The target is a DUF4440 domain-containing protein from Actinomycetes.

Target sequence: MSTTDRVAAGPAVDDPAVHAEVAAAFARYEAALVAGDQAVLNESFWASPDTVRFGIADHQQGIDELRAWRATQGPLDGRDTHDTRITTFGTDTAVVTTLFRYPGRPVVGRQSQTWVRMSVGWRIVSAHVSEIGSAST

Starting nanobody, numbered sequentially along its chain: DVQLVESGGGLVQPGGSLRLSCAASESISSFDDMAWYRQGPGEQRELVAVIFSKGVTNYADSVKGRFTISRDNAKNMVYLLMSNLRPEDTAVYYCNRLSNGPWGQGTQVTVSS

Predicted structure:
Amino acid sequence: MSTTDRVAAGPAVDDPAVHAEVAAAFARYEAALVAGDQAVLNESFWASPDTVRFGIADHQQGIDELRAWRATQGPLDGRDTHDTRITTFGTDTAVVTTLFRYPGRPVVGRQSQTWVRMSVGWRIVSAHVSEIGSAST
Amino acid sequence: DVQLVESGGGLVQPGGSLRLSCAASESISSFDDMAWYRQGPGEQRELVAVIFSKGVTNYADSVKGRFTISRDNAKNMVYLLMSNLRPEDTAVYYCNRLSNGPWGQGTQVTVSS
């Protein structure tokens, strides 16, 4: 198969080495999130005015707003995740989605993140967090 | 309100192996992301291994290649197979969701000649 055919076929999906790198970055981010480790959390986001986070009740445009907002946040006690899905495209782009919950909170939390390999490592360039009501059991 | 009971710890010589078990209450789902943590003497608790709901695993650098996390959803169990154990692996090991608590009693692993 020629290199022309491979270029026409689009990026590799879930290359094992790339996938493992993103899994490590995401695991580090999630551990920091529940612990309230602001240094790791701020490092995990792309240091750019173009970085975006849409939260459940707020949003931040650019890394400066993100850091200011993060400074007002603490640990996320009792938060856990399930149904985490990591998909990588080529060597430098990934999407991570996960569902999350808190004890006694009757909603399904949803988190979507776009990760990009920057010169300094994998960084979240866009994040969206939402909630919907829990379905009946 | 989730009850997680760790077991399988013990005294082992360097180079030895142990399998830790985590029995979870029925409130733990096959879709939960699960993890093992450890806390050594005078140290903070650290993440050792994670298994995401779709089977993707990740390990701390200090244990990569020596430890294997796995799950048996039918038995509602999570395991940590530890091989080639070293004295620095001595710690209380805890199973949990990927979360900062609550914690069970843990299971003590001591690696000593």
């Amino acid at each position: 198969m020629s290199t022309t055919d491979r270029v026409a076929a689009g990026p590799a999906v879930d290359d094992p080495a790339v996938h493992a790198e993103v899994a490590a970055a995401f695991a580090r981010y999630e551990a920091a999130l529940v612990a309230g480790d602001q240094a790791v959390l701020n490092e995990s986001f792309w240091a750019s005015p173009d970085t975006v986070r849409f939260g459940i009740a707020d949003h931040q445009q650019g890394i400066d707003e993100l850091r200011a907002w993060r400074a007002t946040q603490g640990p996320l006690d009792g938060r856990d995740t399930h149904d985490t899905r990591i998909t990588t495209f080529g060597t430098d782009t990934a999407v991570v989605t996960t569902l999350f919950r808190y004890p006694g909170r009757p909603v399904v939390g949803r988190q979507s993140q776009t990760w990009v390999r920057m010169s300094v490592g994998w960084r979240i360039v866009s994040a969206h967090v939402s909630e919907i009501g829990s379905a009946s059991t | 309100d989730v009850q997680l009971v760790e077991s399988g710890g013990g005294l082992v010589q360097p180079g030895g192996s142990l399998r830790l078990s985590c029995a979870a209450s029925e409130s733990i789902s096959s879709f939960d992301d699960m993890a093992w943590y450890r806390q050594g003497p005078g140290e903070q608790r650290e993440l050792v291994a994670v298994i995401f709901s779709k089977g993707v695993t990740n390990y701390a650098d200090s244990v990569k290649g020596r430890f294997t996390i796995s799950r048996d959803n039918a038995k509602n169990m999570v395991y940590l197979l530890m091989s080639n154990l070293r004295p620095e692996d001595t710690a209380v090991y805890y199973c949990n969701r990927l979360s900062n608590g609550p914690w069970g009693q843990g299971t003590q692993v001591t690696v000593s000649s």

All structures and binding changes here are computed from a prediction of each variant's interface, not measured.

## Candidate 1: position 56

The mutation p.Val56His is predicted to be severely damaging. In the parent sequence, the best design so far, Val56 of the binder's CDR2 loop rests against His19 on a target helix. The variant has no reliable placement on the target, suggesting that a larger, more polar ring fits this spot poorly.

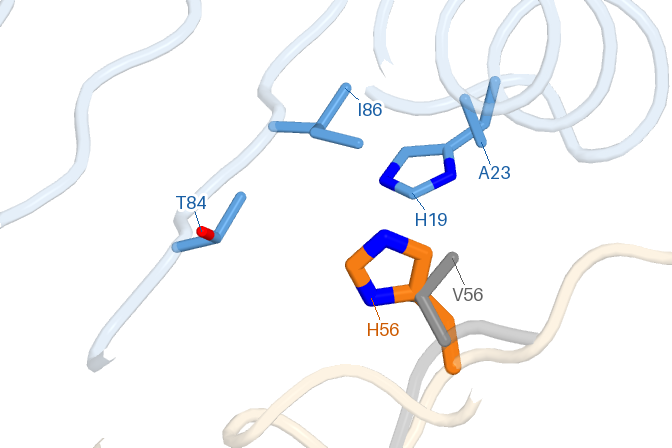
Mutation p.Val56His is overlaid on the parent pose, with the old side chain gray, the new one orange and target His19, Ala23, Thr84 and Ile86 blue. In every panel, a dashed line is a polar contact in that particular model; the description keeps to bonds found in a majority of the models.

## Candidate 2: position 97

In CDR3, p.Arg97Pro is predicted to be highly damaging. The parent's Arg97 lies against target Asp80 and forms a salt bridge with it, despite the nearby positive charge of target Arg101. Proline removes the charge and constrains the backbone, and either could explain why no convincing complex emerges.

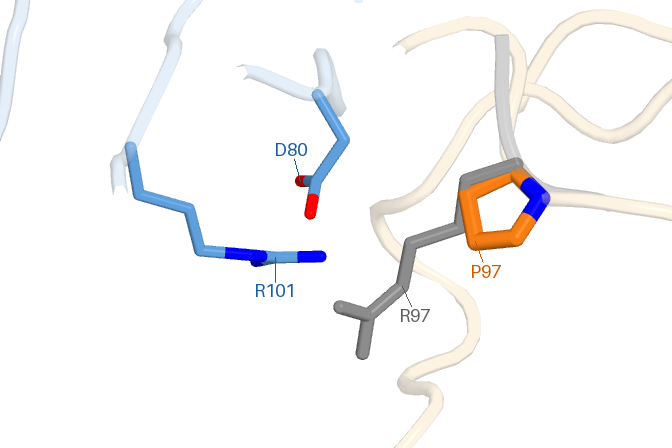
Mutation p.Arg97Pro is laid onto the parent pose near target Asp80 and Arg101.

## Candidate 3: positions 97, 98 and 100

Together, p.Arg97Asp + p.Leu98Asp + p.Asn100Trp are predicted to be very damaging. Binder Arg97 and Leu98 originally touch target Asp80 and Glu30, respectively, so both new aspartates could face repulsion. Tryptophan also replaces a small hydrogen-bonding side chain. The pose is uncertain, and the three effects cannot be separated.

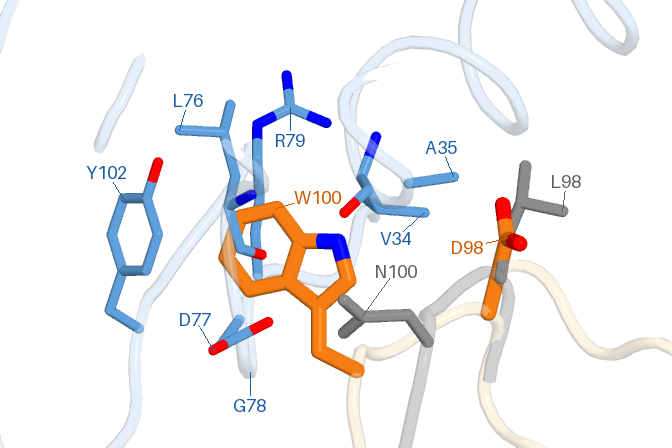
Mutations p.Asn100Trp + p.Leu98Asp are overlaid on the parent pose, with target Val34, Asp77, Gly78 and Arg79.

## Candidate 4: positions 52, 58 and 100

The combination p.Phe52Gly + p.Asn58Asp + p.Asn100Ser is predicted to be strongly damaging. The parent's Phe52 nestles against target Phe26, Ala27 and Thr84, while its Asn58 meets target Ala24 and its Asn100 meets target Val34. Losing the aromatic ring plausibly contributes to the unresolved pose, though either asparagine mutation may matter too.

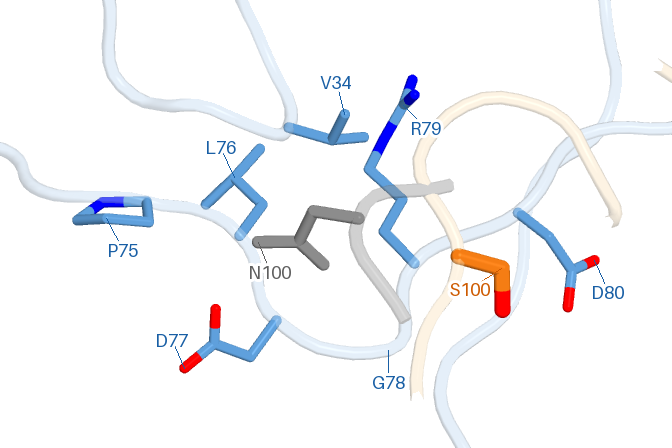
Mutation p.Asn100Ser is superimposed on the parent pose beside target Val34, Asp77 and Gly78.

## Candidate 5: position 100

On its own, p.Asn100Phe is predicted to be severely damaging. Binder Asn100 hydrogen-bonds to target Asp77 and to the backbone of target Val34 and Gly78. A phenyl ring cannot make such bonds, and the variant finds no dependable position. The amide may be what ties CDR3 to this meeting of helix and loop.

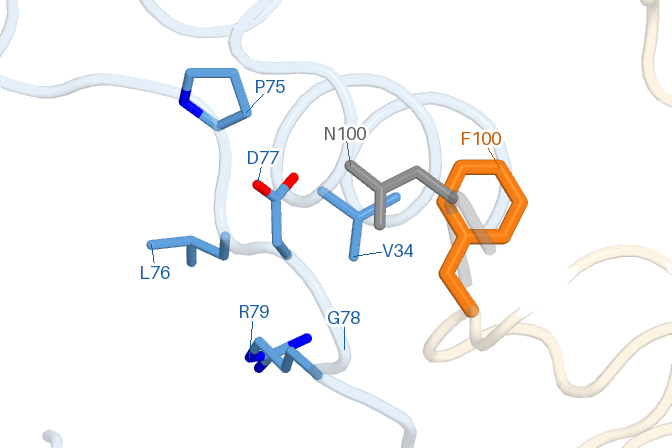
Mutation p.Asn100Phe is set on the parent pose among target Val34, Asp77, Gly78 and Arg79.

## Candidate 6: positions 53, 98 and 99

The prediction for p.Ser53Pro + p.Leu98Glu + p.Ser99Tyr is highly damaging. The binder's serines originally hydrogen-bond to the target backbone, Ser53 at Thr84 and Ser99 at Arg79. Both bonds are at risk, and the new glutamate could repel target Glu30. Without a trustworthy pose, these remain possibilities.

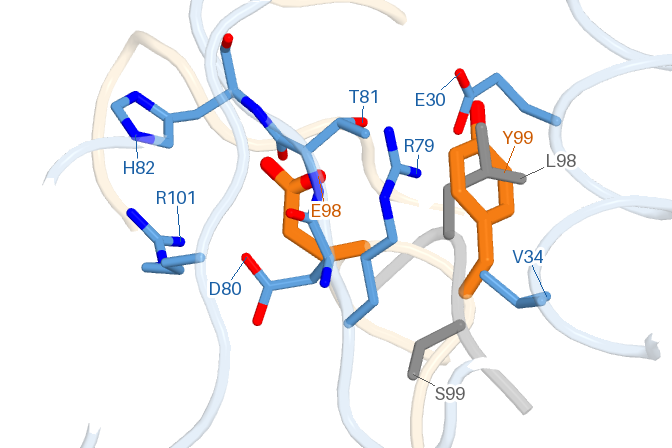
Mutations p.Ser99Tyr + p.Leu98Glu are overlaid on the parent pose near target Glu30, Arg79 and Asp80.

## Candidate 7: position 58

The mutation p.Asn58Met is predicted to be damaging. Binder Asn58 sits against Ala24 on the target helix, whereas the methionine variant cannot be placed with confidence. A hydrophobic side chain looks reasonable beside alanine, so that contact does not explain the loss.

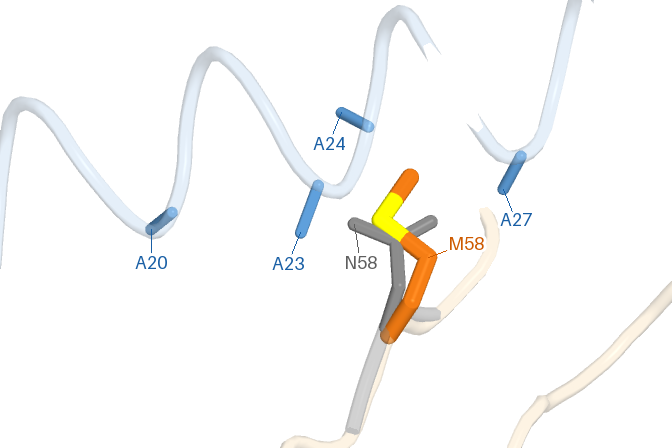
Mutation p.Asn58Met is laid onto the parent pose beside target Ala20, Ala23, Ala24 and Ala27.

## Candidate 8: positions 58, 99 and 100

Combining p.Asn58Trp + p.Ser99Arg + p.Asn100Gly is predicted to be very damaging. Tryptophan adds bulk near target Ala24, while the other mutations replace the binder residues that hydrogen-bond to the target's Asp77 to Arg79 loop. Disturbing those bonds could be why no clear arrangement emerges.

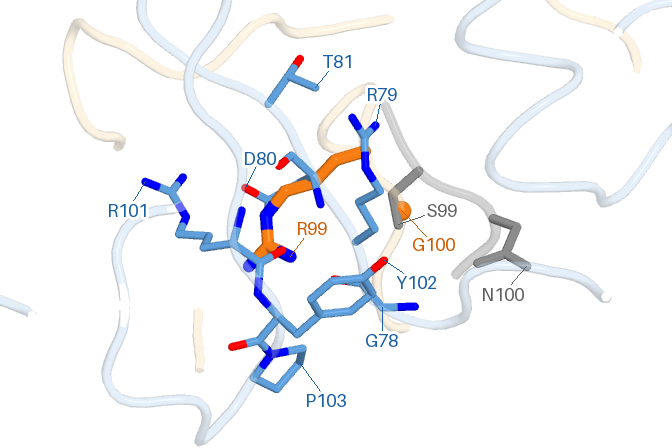
Mutations p.Ser99Arg + p.Asn100Gly are superimposed on the parent pose near target Gly78, Arg79, Asp80 and Arg101.

## Candidate 9: positions 54, 58 and 97

The set p.Lys54Arg + p.Asn58His + p.Arg97Lys is predicted to be advantageous and becomes the parent sequence. Binder Arg54 gains packing against target Arg85, although their like charges remain close. Binder His58 reaches target Ala27 as well as Ala24. Binder Lys97 keeps the salt bridge to target Asp80 and, in this model, is no longer close to target Arg101. Added packing or reduced repulsion could help, but no single mutation can be credited.

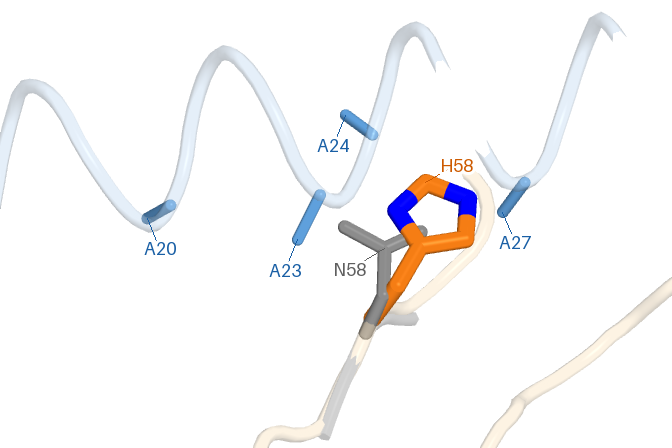
Mutation p.Asn58His is shown with target Ala20, Ala23, Ala24 and Ala27.

## Candidate 10: positions 54, 56 and 58

Jointly, p.Arg54Lys + p.Val56Ala + p.His58Tyr are predicted to be advantageous, and all three carry forward. The binder's restored Lys54 still leans on target Arg85, and its Tyr58 covers target Ala24 and Ala27 as histidine did. Binder Ala56 only grazes target His19 and Ala23, giving up valine's firmer contact with His19.

Elsewhere, binder Phe52 gains contact with target Ala23, while binder Asp32 comes near the like charge of target Asp80. CDR2 may be settling better against the helix, though the responsible mutation is unclear.

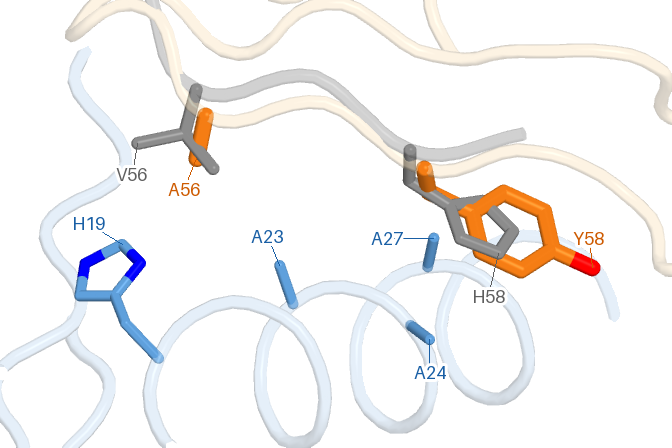
Mutations p.His58Tyr + p.Val56Ala appear beside target His19, Ala23, Ala24 and Ala27.

## Candidate 11: positions 31, 99 and 100

The trio p.Phe31Ile + p.Ser99Arg + p.Asn100Arg is predicted to be strongly damaging. In the parent, Phe31 makes a backbone hydrogen bond with target Asp83, while Ser99 and Asn100 bond to the target loop ending at Arg79. The variant's placement is unreliable. Two long, positive side chains may be unable to reproduce those close polar contacts.

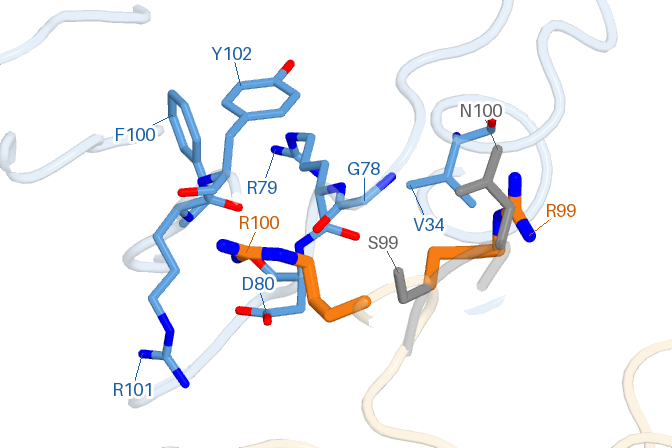
Mutations p.Ser99Arg + p.Asn100Arg are overlaid on the parent pose near target Val34, Arg79, Asp80 and Arg101.

## Candidate 12: position 52

A severely damaging effect is predicted for p.Phe52Pro. Binder Phe52 now contacts target Ala23, Phe26, Ala27, Thr84 and Ile86, a largely hydrophobic patch between helix and strand. Proline probably cannot fill this space and may also distort CDR2. No credible complex results.

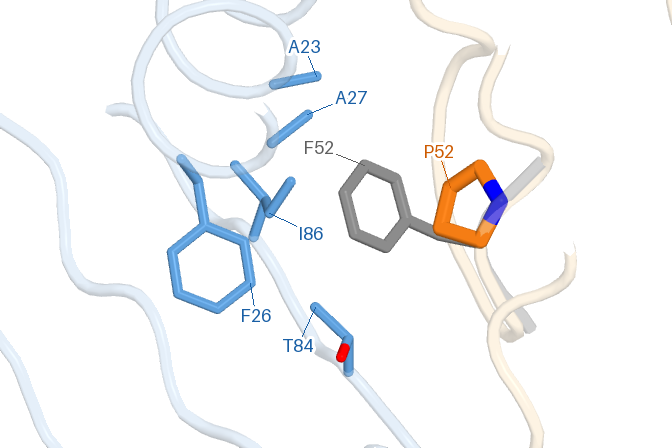
Mutation p.Phe52Pro is set on the parent pose among target Ala23, Phe26, Ala27, Thr84 and Ile86.

## Candidate 13: position 99

Taken alone, p.Ser99Arg is predicted to be highly damaging. Binder Ser99 hydrogen-bonds to the backbone of target Arg79 and fits against target Asp80. Arginine loses that bond and merely brushes target Val34, Arg79 and Asp80, forming no salt bridge. A close fit seems to matter more here than an opposite charge, and this mutation may also have hurt candidates 8 and 11.

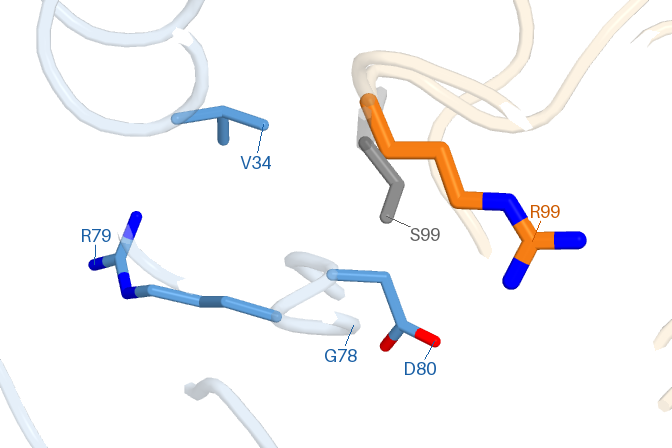
Mutation p.Ser99Arg is shown with target Val34, Gly78, Arg79 and Asp80.

## Candidate 14: position 58

The mutation p.Tyr58Gly is predicted to be advantageous and joins the parent sequence. Tyrosine's packing on target Ala24 and Ala27 gives way to faint contact with Ala23 and Ala24. Meanwhile, binder Asp33 gains contact with target His82, and binder Asp32 is no longer close to target Asp80.

The ring at position 58 thus appears dispensable. Removing it may let the nanobody seat CDR1 more comfortably, which is a reason to look beyond the mutated residue when reading a structure.

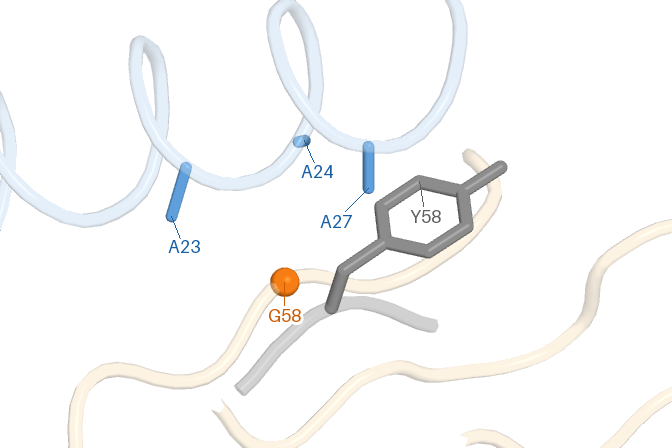
Mutation p.Tyr58Gly appears beside target Ala23, Ala24 and Ala27.

## Candidate 15: position 31

In CDR1, p.Phe31Ile is predicted to be tolerated, with essentially no change, so the parent keeps Phe31. Isoleucine preserves the hydrogen bond with target Asp83 and adds contact with target His82, while binder Asp32 again approaches target Asp80. The preserved bond joins two backbones, which probably explains why the side chain can change.

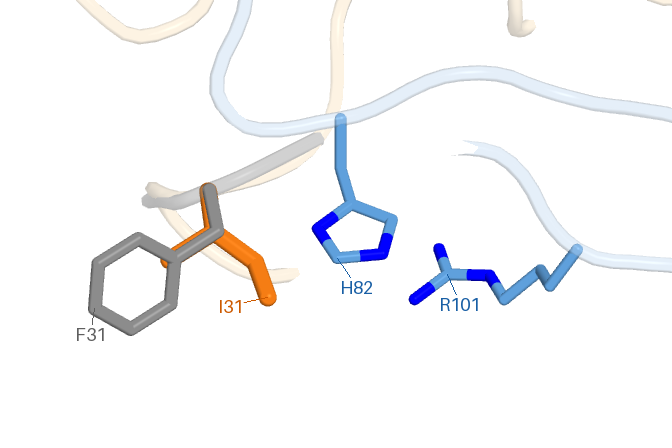
Mutation p.Phe31Ile is shown near target His82 and Arg101.

## Candidate 16: position 32

Lengthening an acidic side chain with p.Asp32Glu is predicted to be very damaging. Binder Asp32 forms a salt bridge with target Arg101, but glutamate loses it and lies near the negative target Asp80. Binder Phe31 and Asp33 also lose their backbone hydrogen bonds to target Asp83 and Thr81, respectively, and Asp33 stops packing against Thr81. One extra methylene group seems enough to pull this stretch out of alignment, even with the charge conserved.

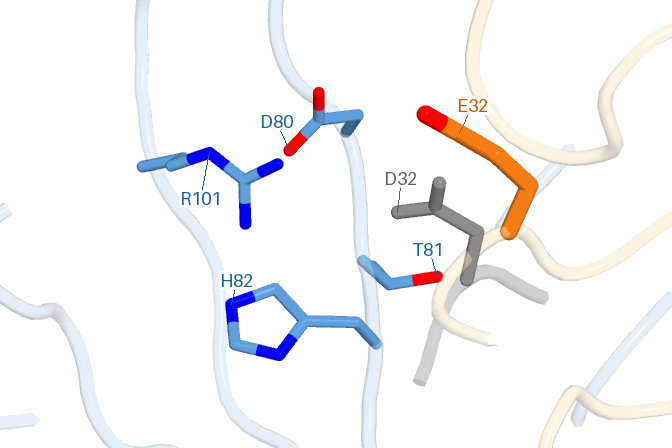
Mutation p.Asp32Glu is drawn with target Asp80, Thr81, His82 and Arg101.

## Candidate 17: position 52

Adding a hydroxyl with p.Phe52Tyr is predicted to be advantageous, and the mutation is kept. The ring still lies against target Ala23, Phe26, Thr84 and Ile86. It no longer packs on target Ala27, but Tyr52 now hydrogen-bonds to the target backbone at Ala23 and Ala27. These bonds plausibly outweigh both that loss and the lost contact between binder Leu98 and target Glu30.

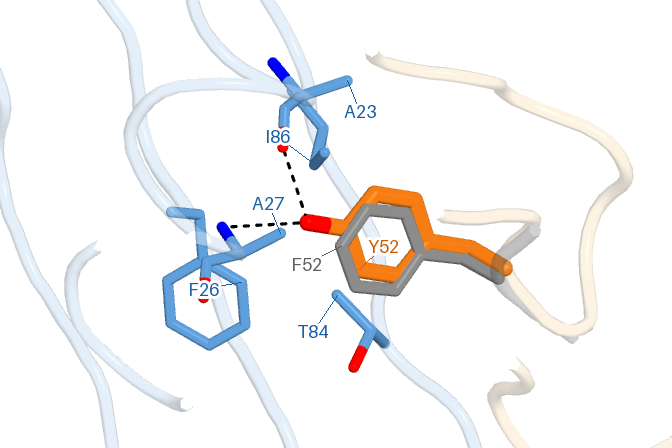
Mutation p.Phe52Tyr is shown among target Ala23, Phe26, Ala27, Thr84 and Ile86.

## The resulting design

Candidate 17 is the best design overall, with a predicted interface that is confident and far better than the starting one. It carries p.Phe52Tyr + p.Val56Ala + p.Asn58Gly + p.Arg97Lys.

Final sequence: DVQLVESGGGLVQPGGSLRLSCAASESISSFDDMAWYRQGPGEQRELVAVIYSKGATGYADSVKGRFTISRDNAKNMVYLLMSNLRPEDTAVYYCNKLSNGPWGQGTQVTVSS

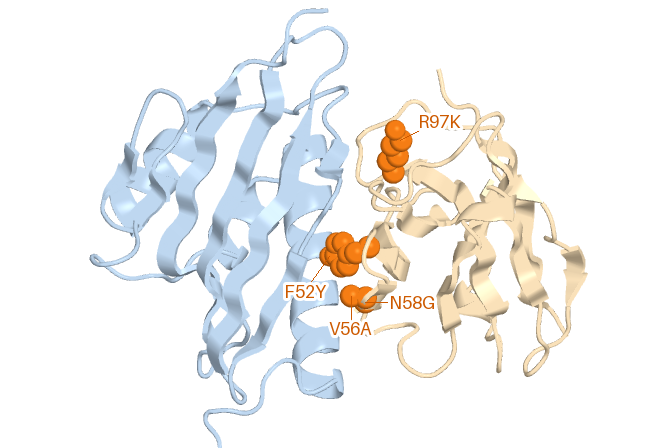
The whole final complex shows the target in pale blue, the binder in pale orange and the side chains that differ from the start as orange spheres.

## What this target wants from a binder

The predictions favor an aromatic residue at binder position 52, preferably tyrosine, which covers the patch around target Phe26 and Ile86 while bonding to the helix backbone. Binder Leu47 and Val50 add packing on target Ala27. Nearby, the favored design has small residues at 56 and 58, although Ala56 is never tested alone and size does not explain every result at 58.

The polar contacts appear to need precise lengths. The predictions favor binder Asp32 opposite target Arg101, binder Asp33 bonding to target Thr81 and Thr84, and a positive residue at binder position 97 opposite target Asp80. Lysine fills that role, though target Arg101 is close to it again in the final model. Short hydrogen-bonding residues, Ser99 and Asn100, hold the binder against the target's Asp77 to Arg79 loop and Val34. Binder position 31 bonds through its backbone and accepts phenylalanine or isoleucine.

In the binder, the predictions argue against proline at 52 or 97, glutamate at 32, histidine at 56, methionine at 58, and bulky residues at 99 or 100. Acidic residues at 97 and 98 also look unfavorable, but that evidence comes only from combined mutations.